# Mutating a minibinder against propanediol dehydratase

The target is propanediol dehydratase from Lactobacillaceae, possibly a single domain of it: MNNDDSQRPSIVVGLENGITIPDSVKPLFYGIEEEQIPVSVRKININDTVERAYQSALASRLSVGIAFEGDHFIVHYKNLKENQPLFDMTINDKKQLRILGANAARLVKGIPFKEMANR

The starting binder is a helical protein of 85 residues: QSKAPAERAAAIYLEQFKNAVRTGKGQQKIEGFYELIAEAVEKGDTNMINAIRKALKNDPEMREVAKELFKDKPEEVRAVLDGNQ

The site combines a largely hydrophobic surface, formed by target Y77, L80, L86 and L107, with a loop running from target G110 to E115. Binder helix 1 lies across the site, presenting R8, A9, I12, Y13, E15 and Q16, while helix 2 meets the loop. Structures and outcomes are all computed, so every statement about binding is a prediction from a modeled interface, not a measurement. Each design is made from the best one so far, called the baseline, and compared with it.

## Q1Y, A9R and G32S

The predicted outcome of Q1Y, A9R and G32S is a loss of binding. In the starting binder, A9 rests against target F113, while Q1 and G32 only graze target N118 and G110, respectively. The mutant cannot be placed reliably on the target. A long, charged arginine may fit poorly beside the F113 ring, but its effect cannot be separated from the others. The starting design remains the baseline.

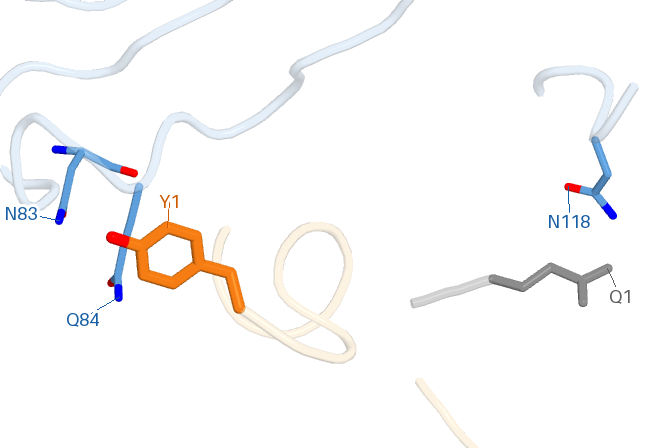
Q1Y is overlaid on the earlier pose, with the old side chain in gray, the new one in orange and target N83, Q84 and N118 in blue. Here and below, any dashes link polar atoms that lie close in one sampled model; the text goes by what most predictions agree on, which may be fewer bonds.

## P5F, Q16K and L36M

The design with P5F, Q16K and L36M is predicted to be a far stronger binder. Where P5 only brushes target L86, F5 packs against target L86, F87 and F113. K16 keeps the hydrogen bond that Q16 makes to the backbone of target L107 and also lies against target Y77. M36, like L36, has little contact with target P112.

Elsewhere, binder Q28 gains contact with target I111, and binder K29 trades a hydrogen bond to the target V108 backbone for packing against target K109. Binder A9 and E15 stop packing against target F113 and N79, respectively. Covering a hydrophobic patch with an aromatic ring is a plausible source of the gain, although no mutation is tested alone. All three enter the baseline.

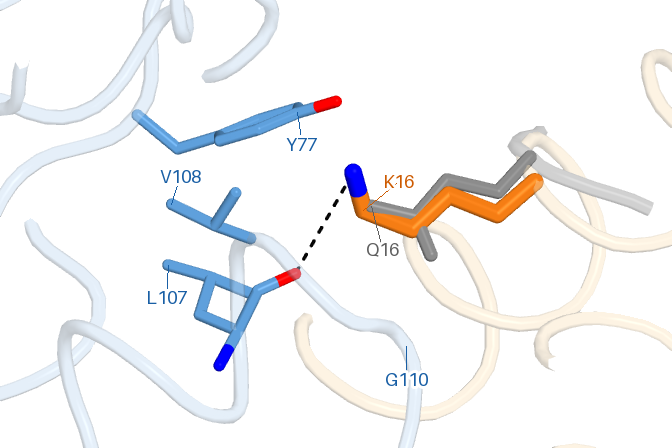
Q16K is shown with target Y77, L107, V108 and G110.

## R22K and E68N

With R22K and E68N, the binder is expected to hold the target about as firmly as before. Position 22 in helix 1 and position 68 in helix 4 make no lasting contact with the target in either form, which is consistent with a neutral result. The baseline is unchanged.

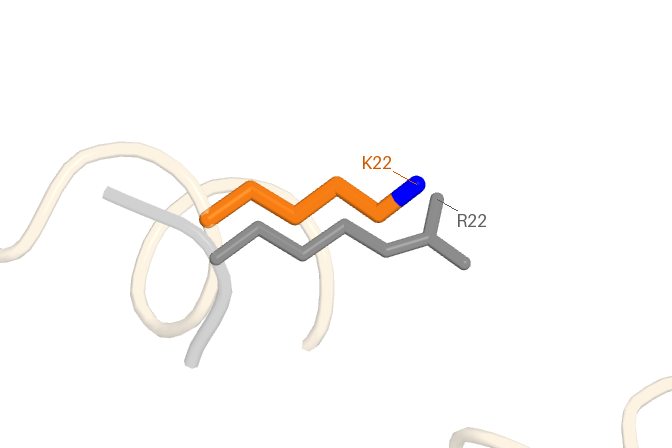
R22K is shown, with no target residue near enough to draw.

## R8E, E15R and K16T

R8E, E15R and K16T are predicted to make a far poorer binder. In the baseline, R8 lies along target L80 and Q84 and hydrogen-bonds to the backbone of target P85. E15 hydrogen-bonds to target Y77 and N79, and K16 reaches the target L107 backbone. The mutant has no dependable bound structure. Glutamate cannot donate a hydrogen bond to a backbone carbonyl and threonine has a short reach, so helix 1 may lose several supports at once. The mutations are dropped.

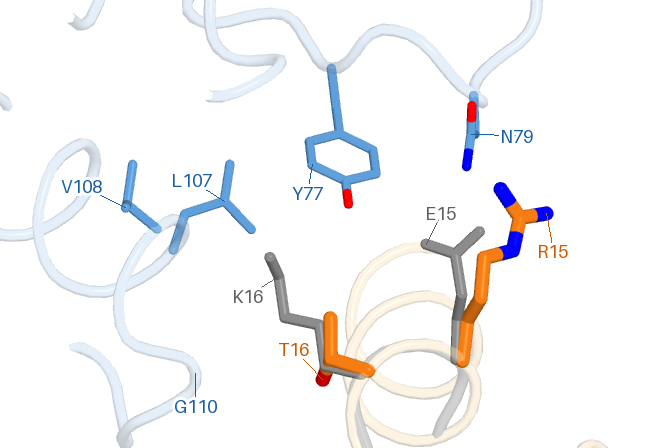
E15R and K16T are overlaid on the earlier pose beside target Y77, N79 and L107.

## K29R and E39I

For K29R and E39I, the model expects binding to stay about level. In helix 2, R29 replaces the lysine's packing against target K109 with a hydrogen bond to the target V108 backbone. I39 sits against target P112, which E39 only skims, while binder Y13 loses its hydrogen bond to the target R106 backbone. These gains and losses may cancel, and the baseline stands.

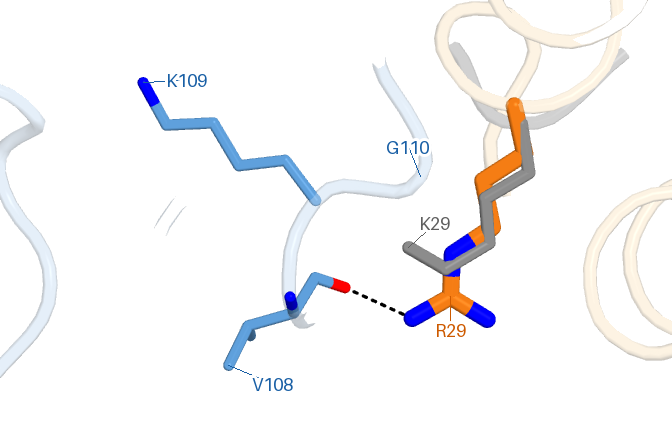
K29R is shown with target V108, K109 and G110.

## I12V and E15R

I12V and E15R leave the predicted hold on the target much looser. Binder I12 nests among target Y77, L80, L86 and L107, whereas the smaller valine reaches only Y77 and L80. R15 touches target N79 but lacks the glutamate's hydrogen bonds to Y77 and N79. Binder K16 gains packing against target L107, apparently too little to compensate. Both the underfilled hydrophobic site and the change at position 15 could contribute, and neither mutation is kept.

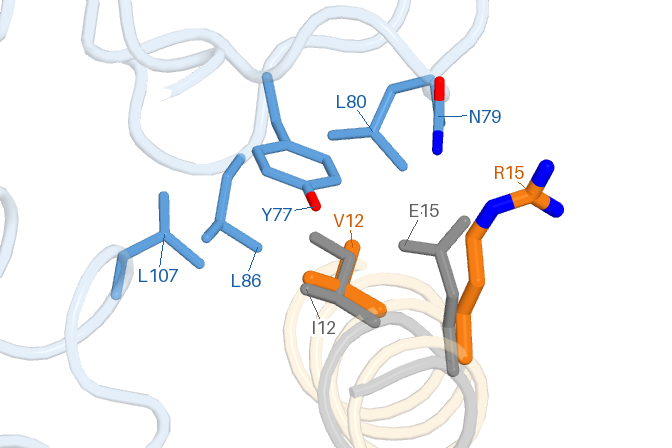
I12V and E15R are shown with target Y77, N79, L80, L86 and L107.

## R8L and E15S

The computed outcome of R8L and E15S is a large loss of binding. Leucine is hydrophobic but cannot reproduce the arginine's hydrogen bond to the target P85 backbone, and serine may be too short to reach target Y77 and N79. These explanations are tentative because the model finds no convincing placement for the mutant. The baseline is retained.

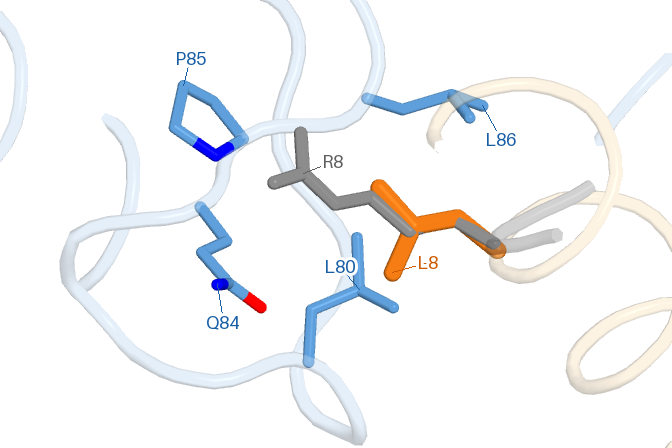
R8L is shown with target L80, Q84, P85 and L86.

## R8A and E35D

The design with R8A and E35D is predicted to be a weaker binder. A8 makes only glancing contact with target L80 and L86, giving up the arginine's packing and its bond to target P85. D35 rests on target P112 as E35 does. The contacts therefore point toward position 8, although binder K29 also loses its contact with target K109. Neither mutation is carried forward.

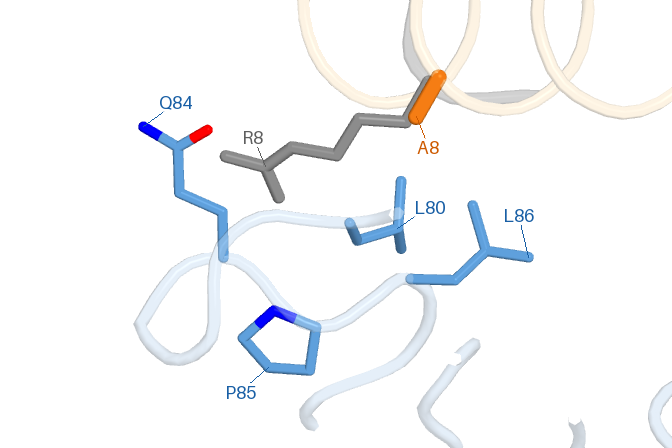
R8A is shown with target L80, Q84, P85 and L86.

## Y13V and E39R

With Y13V and E39R, the binder is expected to hold the target far less firmly. Y13 lies against target G110, I111 and F113 and hydrogen-bonds to the backbone of target R106 and I111. Valine retains only the G110 contact. R39 packs against target P112 but brings a positive charge near target R106. A lost grip on the loop and charge repulsion are both plausible causes, and the baseline stays.

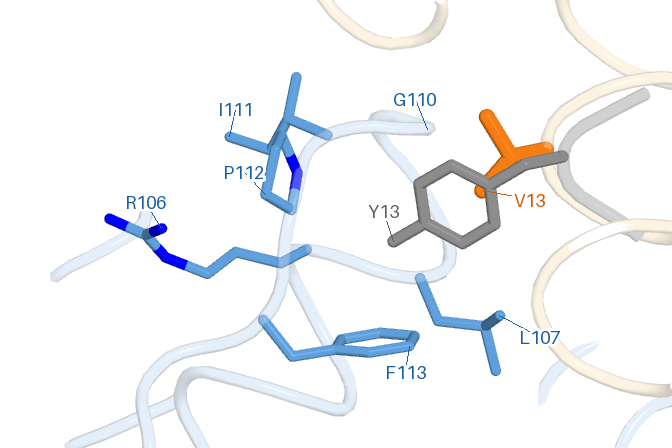
Y13V is shown with target R106, L107 and G110 through F113.

## R8H and I12D

R8H and I12D are predicted to make a much poorer binder. No reliable complex emerges, so the new contacts are unknown. Aspartate would put a charge where I12 meets target Y77, L80, L86 and L107, and burying a charge among such side chains is generally costly. Histidine probably also lacks the arginine's reach to target P85. Both mutations are dropped.

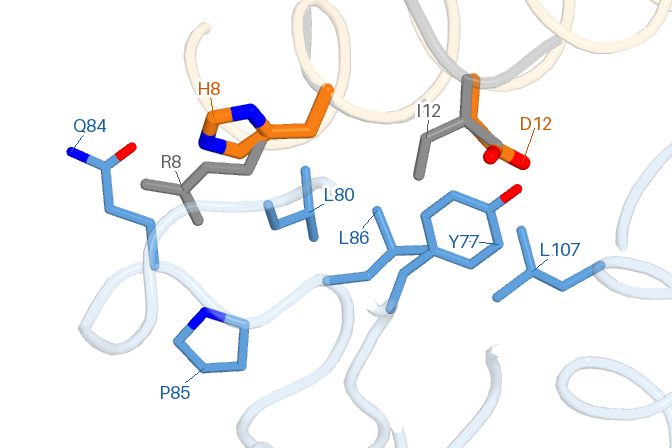
R8H and I12D are overlaid on the earlier pose beside target Y77, L80, Q84, P85, L86 and L107.

## R22K and L69H

For R22K and L69H, the model expects binding to rise. Neither position engages the target before or after mutation, so the contacts do not explain the gain. R22K also appears in the neutral design with E68N, which hints at a role for L69H in helix 4 without isolating it. Both mutations join the baseline.

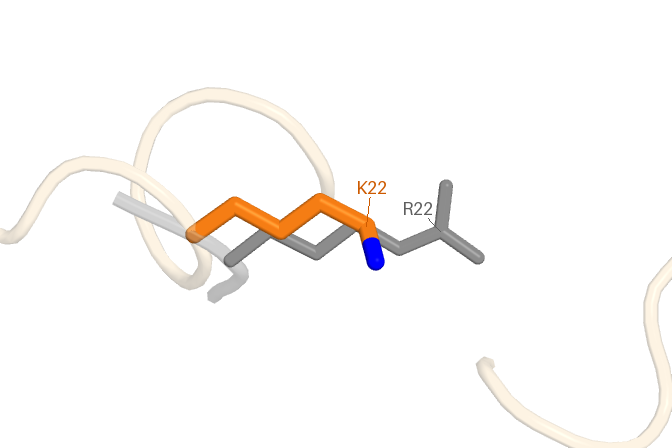
R22K is shown, with no target residue within drawing range.

## Q1E and I12L

Q1E and I12L leave the modeled hold on the target much looser. Position 1 makes no stable contact in either form. In this baseline, I12 packs against target Y77, L80 and L107, and leucine loses L107. Binder K16 gains a hydrogen bond to target Y77 and packing against L107, but loses a bond it makes in this baseline to the target V108 backbone. Leucine and isoleucine are the same size, so the result suggests that side-chain shape matters at position 12. The baseline is unchanged.

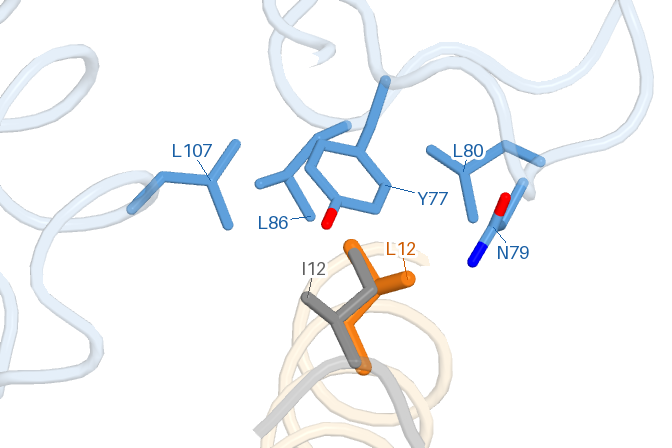
I12L is shown with target Y77, N79, L80, L86 and L107.

## E15T and M62Q

The predicted outcome of E15T and M62Q is improved binding. T15 gives up the glutamate's hydrogen bond to target N79 and forms no lasting contact in its place. Binder K16 loses its bond to the target V108 backbone, and position 62 in helix 4 stays out of the interface. The contacts do not account for the gain, but E15 is evidently dispensable here, so the earlier losses involving it need not stem from its missing hydrogen bonds. Both mutations enter the baseline.

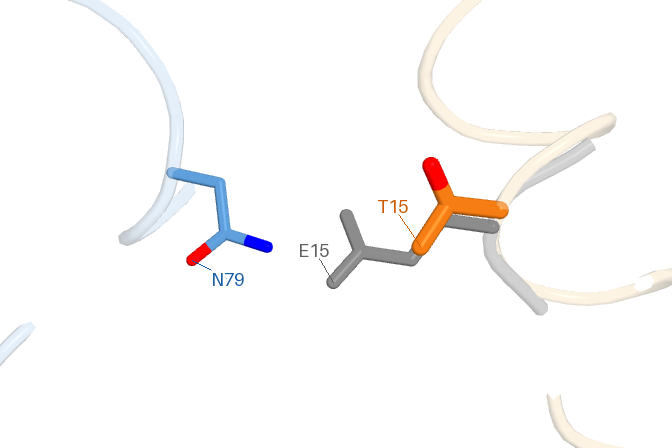
E15T is shown with target N79.

## I12W and K29D

The design with I12W and K29D is predicted to be a far weaker binder. Its position on the target is uncertain. Tryptophan may be too bulky for the space I12 fills among target Y77, L80 and L107. Aspartate might attract target K109, but it lacks the long chain that K29 lays against that residue. Neither mutation is kept.

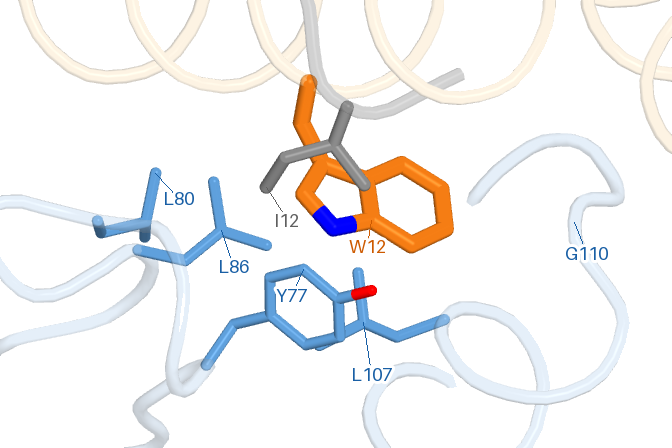
I12W is shown with target Y77, L80, L86, L107 and G110.

## F5M and Q28F

With F5M and Q28F, the binder is expected to hold the target much less firmly. In the baseline, F5 covers target L86, F87 and F113, and Q28 lies against target I111. The mutant yields no trustworthy bound structure. Flexible methionine may be a poor substitute for the flat ring, or F28 may crowd the target loop. The baseline stands.

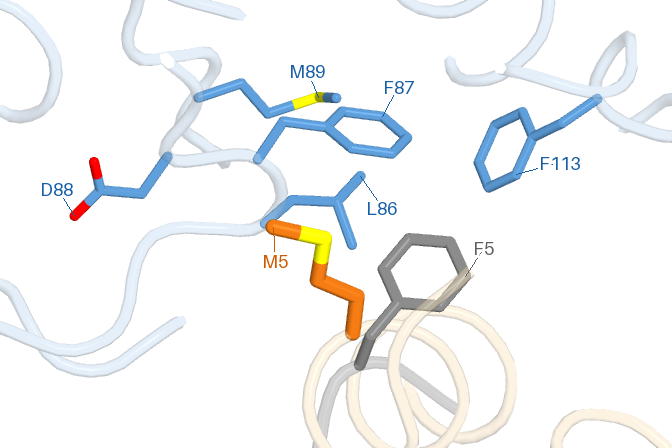
F5M is shown with target L86, F87, D88, M89 and F113.

## K16M and V77I

K16M and V77I are predicted to make a far poorer binder. M16 packs against target Y77 and L107 but cannot supply the lysine's hydrogen bonds to Y77 and the L107 backbone. Binder Y13 also loses its bond to the target R106 backbone and its packing against L107. Binder position 77, in helix 5, has no lasting target contact with either side chain, so the polar tip of K16 is the likelier missing element. The mutations are dropped.

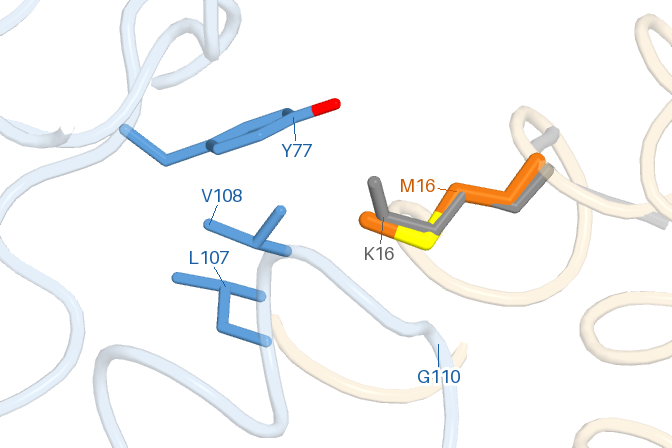
K16M is shown with target Y77, L107, V108 and G110.

## The final design

The best design carries P5F, E15T, Q16K, R22K, L36M, M62Q and L69H. It is predicted to bind far better than the starting design, and its interface is modeled with confidence.

Its sequence is: QSKAFAERAAAIYLTKFKNAVKTGKGQQKIEGFYEMIAEAVEKGDTNMINAIRKALKNDPEQREVAKEHFKDKPEEVRAVLDGNQ

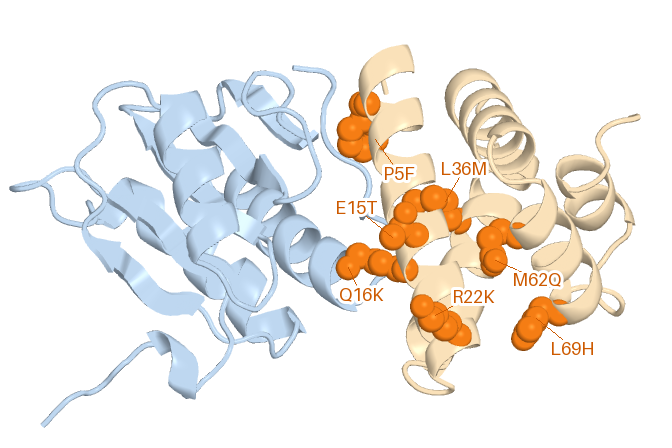
The final complex is shown with the target in pale blue, the binder in pale orange and the side chains that differ from the start as orange spheres.

## What the target wants from a binder

The predictions favor a helix that combines fitted hydrophobic packing with hydrogen bonds to the target backbone, carried by binder positions 5, 8, 12, 13 and 16. Because mutations are always tested together, each positional preference is an inference.

Position 5 favors an aromatic ring against target L86, F87 and F113. Position 12 favors isoleucine among target Y77, L80 and L107, and position 13 favors tyrosine, which both packs against the target loop and bonds to the backbone of R106 and I111. Long hydrogen-bond donors suit the other positions, with R8 reaching target P85 and K16 reaching target Y77 and L107. In helix 2, Q28, K29 and E35 add packing against target I111, K109 and P112, respectively, and K43 forms a salt bridge with target E115. Binder positions 29 and 39 tolerate some change, and position 15 need not contact the target.

The predictions argue against shortening R8, replacing the ring of F5 or Y13, removing the amine of K16, or placing a positive charge near target R106. They also disfavor altering the size, branching or charge of I12, since every design that replaces it is predicted to bind far more weakly.